# Side-chain choices for a minibinder against COP9 signalosome complex subunit 8

Target sequence: MPVAVMAESAFSFKKLLDQCENQELEAPGGIATPPVYGQLLALYLLHNDMNNARYLWKRIPPAIKSANSELGGIWSVGQRIWQRDFPGIYTTINAHQWSETVQPIMEALRDATRRRAFALVSQAYTSIIADDFAAFVGLPVEEAVKGILEQGWQADSTTRMVLPRKPVAGALDVSFNKFIPLSEPAPVPPIPNEQQLARLTDYVAFLEN

Starting binder, 78 residues: SSDFEFDDDEEENFRLYMILRRIRMKAKQMLQKAENSDDEDGDEEKEELIELLEEILEFVDQLEQQYLPDDDDFDSFQ

Predicted structure:
Amino acid sequence: MPVAVMAESAFSFKKLLDQCENQELEAPGGIATPPVYGQLLALYLLHNDMNNARYLWKRIPPAIKSANSELGGIWSVGQRIWQRDFPGIYTTINAHQWSETVQPIMEALRDATRRRAFALVSQAYTSIIADDFAAFVGLPVEEAVKGILEQGWQADSTTRMVLPRKPVAGALDVSFNKFIPLSEPAPVPPIPNEQQLARLTDYVAFLEN
Amino acid sequence: SSDFEFDDDEEENFRLYMILRRIRMKAKQMLQKAENSDDEDGDEEKEELIELLEEILEFVDQLEQQYLPDDDDFDSFQ
């Protein structure tokens, strides 16, 4: 019974994102309302879609950004995520009074960030100071320690250390791969080739009549 | 730049993104209109239009995946 409520909430955010994207697409002159932009920006952050968040921020008119401080608040959270400043993410989310439409998205983002922080610590550390860990997951130290014991980690109250246990395969957040200094990646093509550009031109002509 | 904002090197990415977004925008609107159409039955032109619009959306998704930055590319860790 309780599981259905959780599944509906996850479905609700994905549906809400689609609805907000459609509202922006249909907006006169391509300029949506501040609530639509706020929800879009927060939802992109929630889904770790950082490039869409950056593209959205670039396209929001400056006058709307300056007149609607909530947008700047959501952007500030995104900047903390971009910087990997996990304690700053929680502080920034908790410092703002979000509108009714944005608040549940920010609560979900905080929870998702906490789960990602747990995964990153489990992969990256053999031991970590409990206070540092608590800040990283955004919980009071006592609550953070309680949570790690449920995950099979160890805690030493004498040394005040947390000793992560390697996670079960498939538990890692894909964003962790960015912290591994491996060989240089293969070159990325900078722009579409001539055949792809020709197809784009044809599709634009068709869609615009 | 390592900032969350765009720099000059990323301007071509933004231009490509905006083109792809416009195409997606129009194709989705036309697809929704075609699927909600009150046609009687067996409208072969309607089904061909739907198939083309889905092909366009798939192509846009492929280009976005191939040419636009991956969300995993956060190199500005302090």

The binder has two helices flanked by acidic loops. Its N-terminal loop lies across target Arg54, Trp75 and Trp82. Helix 1 passes target Asn52, Tyr55 and Arg59, while helix 2 follows the target's C-terminal helix from Gln196 to Leu207. The binder's tail reaches target Met50 and Trp82.

All structures here are computed, and each mutant's effect is inferred from a prediction of the interface, with nothing measured. Every mutation is in the binder. Each mutant is made from and compared with the working design, the best so far, and replaces it only if predicted to bind more tightly.

## The helices and their flanking loops

Q: What does Tyr17→Ile + Arg22→Lys + Lys26→Phe + Leu52→Met do?

A: This mutant is predicted to bind more weakly. On helix 1, Ile17 still meets target Tyr55 but cannot make tyrosine's hydrogen bond to target Asn52. Phe26 only grazes target Leu207, where lysine packed, and Lys22 gives up a faint contact with target Glu208. Met52 keeps target Phe206. The binder also shifts, so no single mutation can be blamed.

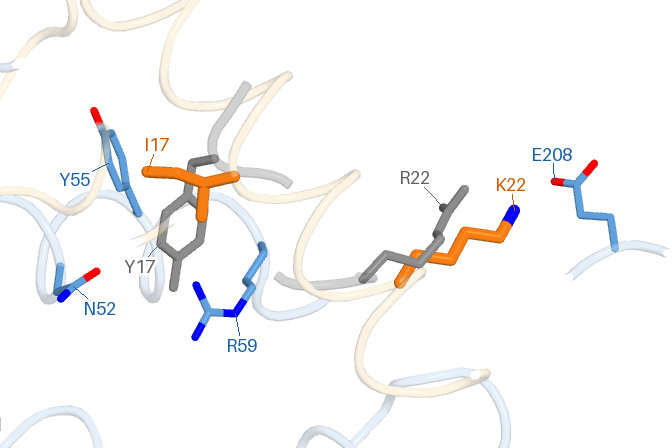
Tyr17→Ile and Arg22→Lys near target Asn52, Tyr55, Arg59 and Glu208, with old side chains gray, new ones orange and target residues blue. Only one of the repeated predictions is pictured each time, with dashes for its possible hydrogen bonds; a bond that most other predictions lack is treated as absent in the text.

Q: How does Ser2→Thr + Glu10→Leu compare?

A: Predicted binding is about the same. Position 2 hydrogen-bonds to target Trp82 through its backbone, which threonine does equally well. Leu10 loses the loop's salt bridge to target Arg54, while binder Lys28 gains bridges to target Asp18 and Glu21. The lost bridge may be worth little, or the gains may offset it.

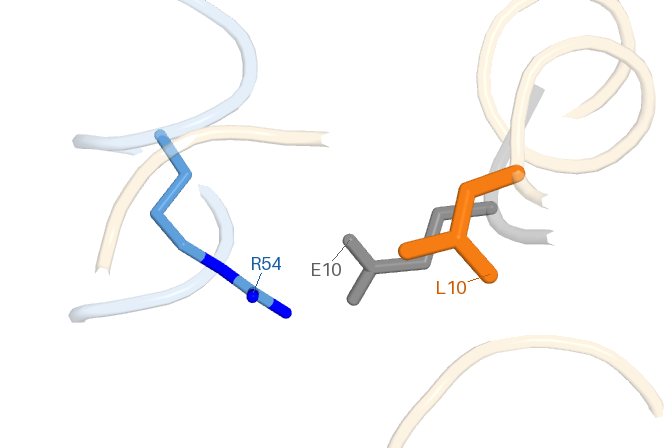
Glu10→Leu beside target Arg54.

Q: What happens with Asp70→Met + Phe74→Gly in the tail?

A: The computed effect is neutral. Met70 brushes target Asn51, as aspartate did. Glycine removes the ring that rested on target Met50 and Trp82, which suggests that this contact contributes little to the starting design.

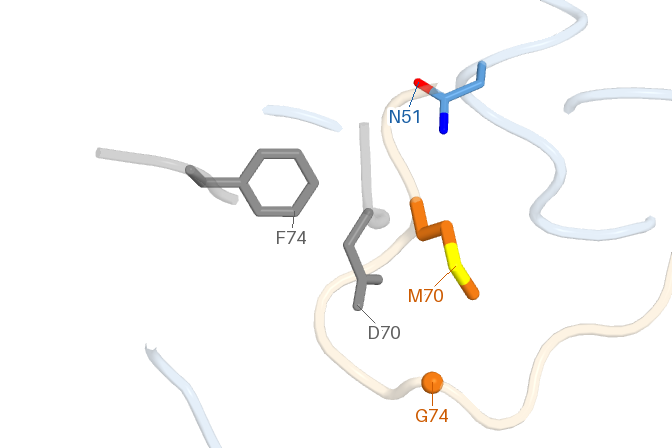
Phe74→Gly and Asp70→Met near target Asn51, with the old binder overlaid on the new pose.

## Helix 2 and the target's C-terminal helix

Q: What is the effect of Leu52→Tyr + Glu64→Thr?

A: The pair is computed to be favorable and enters the working design. Leu52 met only target Phe206, whereas Tyr52 also reaches target Tyr203. A broad ring plausibly suits this aromatic surface better than leucine does. Position 64 has no lasting target contact before or after, making Tyr52 the likelier cause, although it is not tested alone.

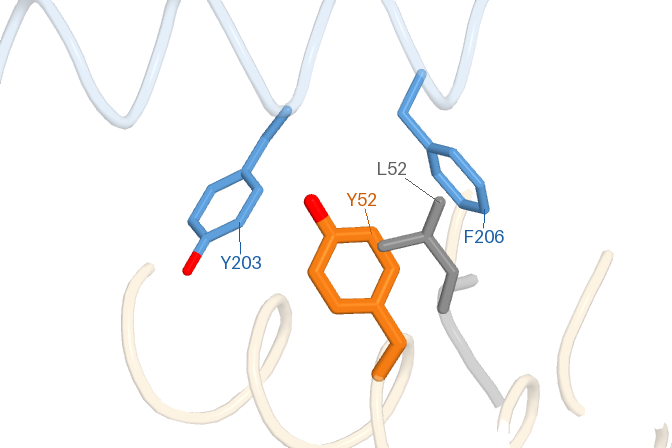
Leu52→Tyr beside target Tyr203 and Phe206.

Q: How does Ile56→Met + Phe59→Tyr + Asp70→Pro + Asp72→Pro fare?

A: It is predicted to bind more tightly and becomes the working design. On helix 2, Met56 keeps target Tyr203 and Leu207 but leaves Phe206, and Tyr59 keeps target Arg199, Leu200 and Tyr203 but leaves Gln196. In the tail, Pro70 makes a backbone hydrogen bond to target Asn51, and Pro72 settles against target Trp82. Binder Ile19 and Ile23 also reach target Leu200. Prolines restrict the backbone and may steady the tail, but the credit cannot be divided among the mutations.

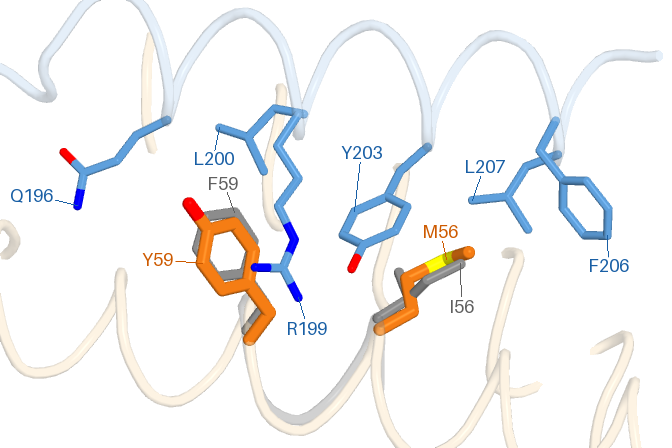
Phe59→Tyr and Ile56→Met along target Gln196, Arg199, Leu200, Tyr203, Phe206 and Leu207.

## Around target Asn51, Arg54 and Trp82

Q: What follows from Phe4→Leu + Asp71→Met?

A: Predicted binding is much weaker. Phe4 occupies a pocket formed by target Met50, Arg54, Trp75, Gly78, Gln79 and Trp82. The smaller leucine no longer reaches Met50 or Gly78 there, and the backbone hydrogen bond to target Arg54 disappears. Met71 escapes the like charge of target Asp49 but forfeits aspartate's hydrogen bonds to target Asn51. An underfilled pocket, the lost polar bonds or both could account for the drop.

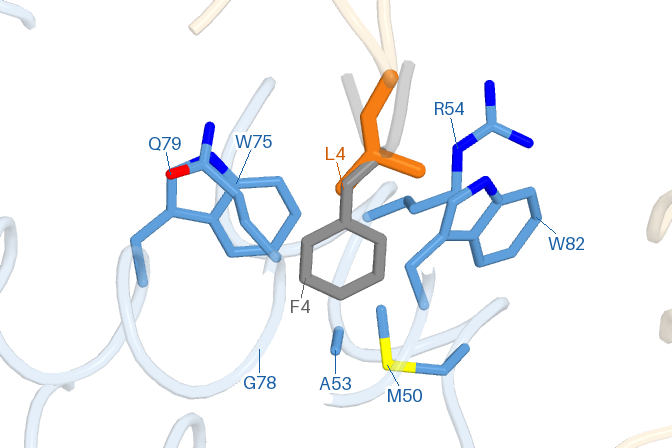
Phe4→Leu among target Met50, Arg54, Trp75, Gly78, Gln79 and Trp82.

Q: What about Asp3→Tyr + Tyr17→Met + Tyr59→Thr + Asp71→Tyr?

A: This combination is computed to be strongly unfavorable. Tyr3, whose predecessor only brushed target Trp82, moves into the pocket and takes over Phe4's contacts with target Met50 and Arg54. Met17 loses target Asn52, the short Thr59 loses target Leu200, and Tyr71 cannot reproduce the hydrogen bonds to target Asn51. The new ring seems to compete for an occupied site while other contacts weaken.

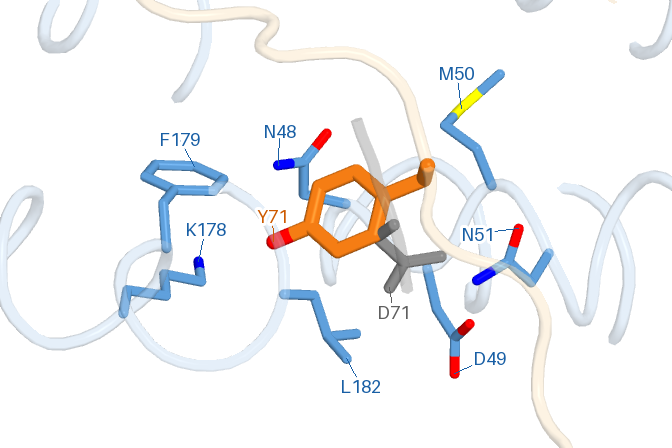
Asp71→Tyr near target Asn48, Asp49, Met50, Asn51 and Phe179.

Q: Where does Phe6→Ile + Tyr67→Phe + Pro69→Leu + Pro70→Val lead?

A: The mutant is predicted to bind more weakly. Ile6 retains target Arg54, Tyr55 and Lys58. At the end of helix 2, Tyr67 lay along target Pro190, Ile191 and Pro192 and hydrogen-bonded to target Gln196. Phe67, lacking the hydroxyl, turns up against target Tyr55 and Pro189 as the binder shifts. Leu69 keeps its backbone bond to target Asn51, but Val70 does not. The hydroxyl and the prolines may both help hold this corner in place.

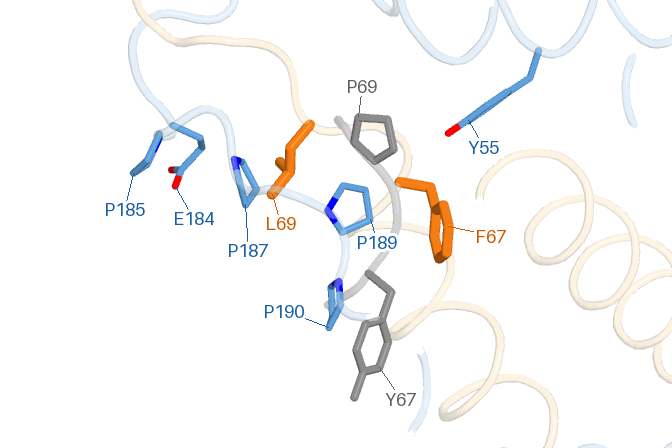
Tyr67→Phe and Pro69→Leu near target Tyr55, Pro189 and Pro190, with the old binder overlaid on the new pose.

Q: What does Phe4→Glu + Phe6→Glu + Tyr17→His + Phe77→Gly do?

A: Far weaker binding is predicted. Neither glutamate stays on the target, so both ring sites in the N-terminal loop are vacated and the binder moves. Charged groups are generally costly to bury where rings fit. His17 keeps target Asn52 and Tyr55 but hydrogen-bonds to target Arg59 instead of Asn52. Gly77 abandons a patch around target Leu120 and Phe136 that the working design's tail now covers. These losses cannot be weighed separately here.

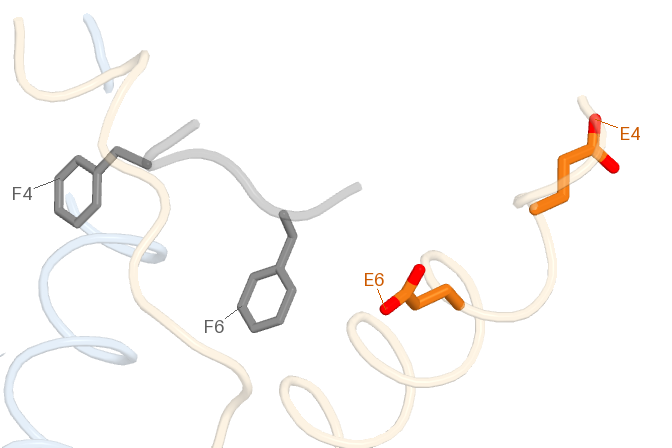
Phe4→Glu and Phe6→Glu, with the old binder overlaid on the new pose and no target residue near enough to draw.

## Helix 1 near target Glu24 and Arg59

Q: How does Arg21→His + Gln66→Lys compare?

A: Computed binding is essentially unchanged. Arg21 forms a salt bridge with target Glu24 but also sits against the positive target Arg59. His21 only brushes them, so losing an attraction and a repulsion together may cancel out. On helix 2, Lys66 is as marginal to target Gln196 as glutamine was.

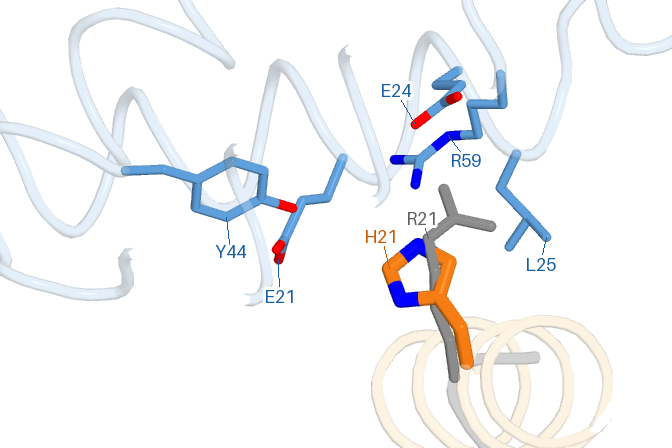
Arg21→His near target Glu21, Glu24, Leu25, Tyr44 and Arg59.

Q: And Arg21→His + Arg22→Tyr?

A: This mutant is predicted to bind more tightly, and both mutations are carried forward. His21 behaves as before. Tyr22 trades a salt bridge with target Glu208 for packing against target Leu25, Val204, Leu207 and Glu208. Its ring links two target helices across a largely nonpolar surface. Since His21 brought no gain in the previous mutant, Tyr22 is the probable source.

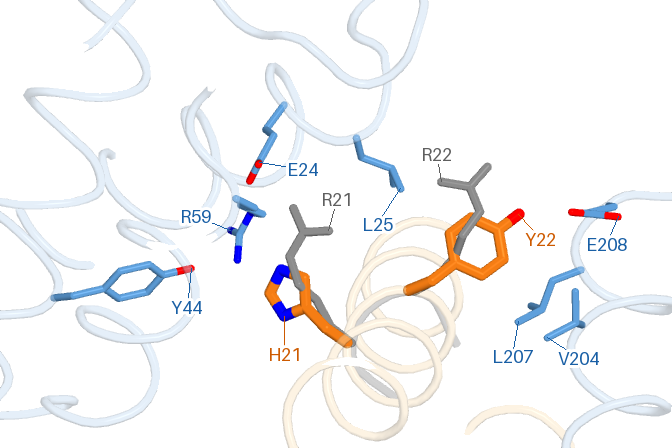
Arg22→Tyr and Arg21→His among target Glu24, Leu25, Arg59, Val204, Leu207 and Glu208.

## The tip of the binder's tail

Q: What comes of Asp75→Met + Gln78→Asn?

A: No real change in binding is predicted. Met75 rests on target Arg116, which aspartate only skimmed, while the shorter Asn78 draws back from target Arg84. These peripheral changes may be minor or may balance.

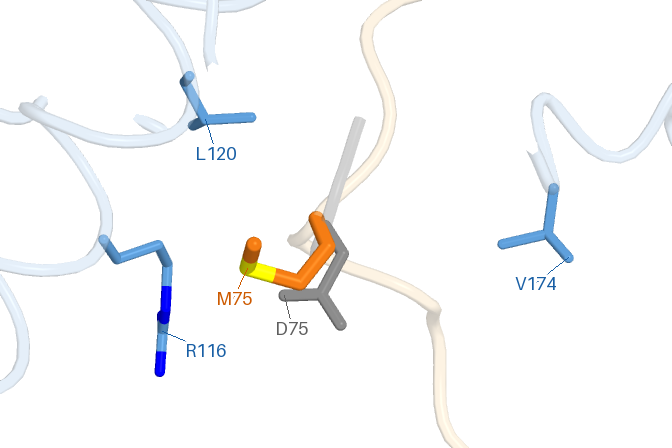
Asp75→Met near target Arg116, Leu120 and Val174.

Q: What if the pair is Asp75→Met + Ser76→Asp?

A: Again the computed effect is neutral. Met75 makes the same contact with target Arg116, and Asp76 loses serine's faint touch on target Arg84. With so little given up, the methionine contact appears to add little.

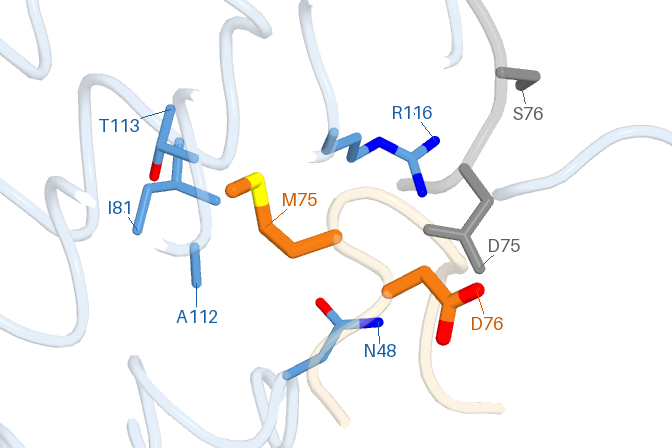
Asp75→Met and Ser76→Asp near target Ile81, Thr113 and Arg116, with the old binder overlaid on the new pose.

Q: How does Asn13→Lys + Phe77→Asp fare?

A: Predicted binding holds level. Position 13 on helix 1 just grazes target Tyr55 either way. Asp77 gives up all of the ring's packing on target Leu120, Ala124, Tyr125, Phe136 and Phe176. The contacts do not explain why this costs so little.

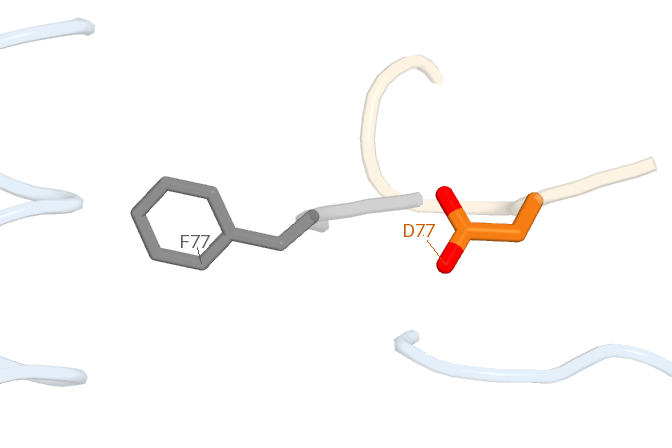
Phe77→Asp, with the old binder overlaid on the new pose and no target residue near enough to draw.

Q: What does Asp75→Met + Phe77→Asp do?

A: It too is computed to make little difference. Met75 only skims target Arg116, and Asp77 again leaves the hydrophobic patch. Phe77 therefore looks dispensable, which hints that the earlier mutant containing Gly77 suffered mainly from its other mutations.

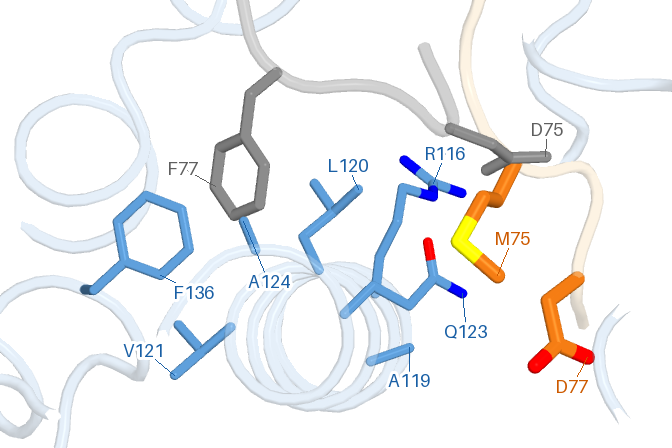
Asp75→Met and Phe77→Asp near target Arg116, Leu120, Ala124 and Phe136.

## Helix 2 beside target Leu200 and Tyr203

Q: What is the effect of Glu55→Asp + Leu63→Glu?

A: The pair is computed to be unfavorable. Asp55 loses only a slight contact with target Tyr203. Glu63 no longer covers target Leu200 as leucine did, and merely brushes target Gln196. A charge beside this nonpolar surface is the likelier problem, though the two mutations are not separated.

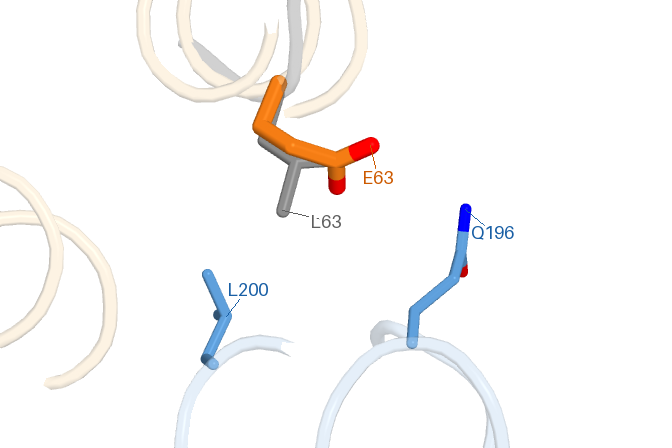
Leu63→Glu near target Gln196 and Leu200.

## What the target wants

The best design carries Arg21→His + Arg22→Tyr + Leu52→Tyr + Ile56→Met + Phe59→Tyr + Glu64→Thr + Asp70→Pro + Asp72→Pro. It is predicted to bind much more tightly than the starting binder, with a confidently modelled interface.

Final sequence: SSDFEFDDDEEENFRLYMILHYIRMKAKQMLQKAENSDDEDGDEEKEELIEYLEEMLEYVDQLTQQYLPPDPDFDSFQ

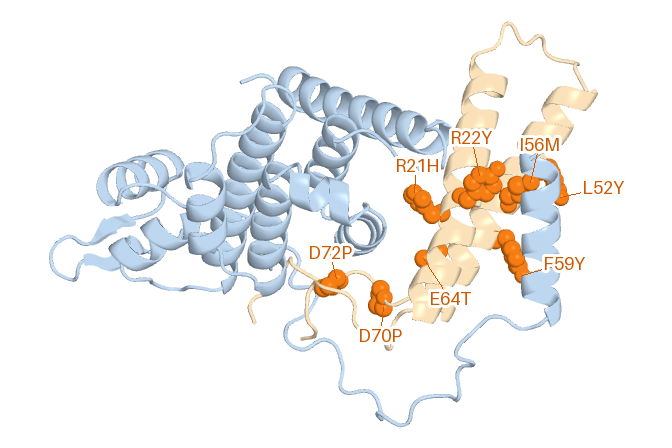
The final complex, with the target pale blue, the binder pale orange and side chains that differ from the start as orange spheres.

The predictions favor broad nonpolar coverage of the target's C-terminal helix. Binder Tyr22 spans target Leu25, Val204 and Leu207, Tyr52 and Met56 share target Tyr203, and Tyr59 and Leu63 cover target Leu200. They also favor keeping Phe4 in the pocket between target Trp75 and Trp82, with a hydrophobic residue at binder position 6.

Among polar contacts, they favor binder Tyr17 bonded to target Asn52, Tyr67 to target Gln196, and Asp71 to target Asn51, with prolines on either side of that aspartate. These preferences all come from mutations made in groups.

Binder positions 2, 10, 13, 21, 66 and 74 to 78 tolerate the changes tried in neutral mutants, even where visible contacts vanish. The predictions argue against charges at binder positions 4, 6 and 63, smaller side chains at 4 and 59, a rival ring at 3, and replacements that break the hydrogen bonds of 17, 67 and 71.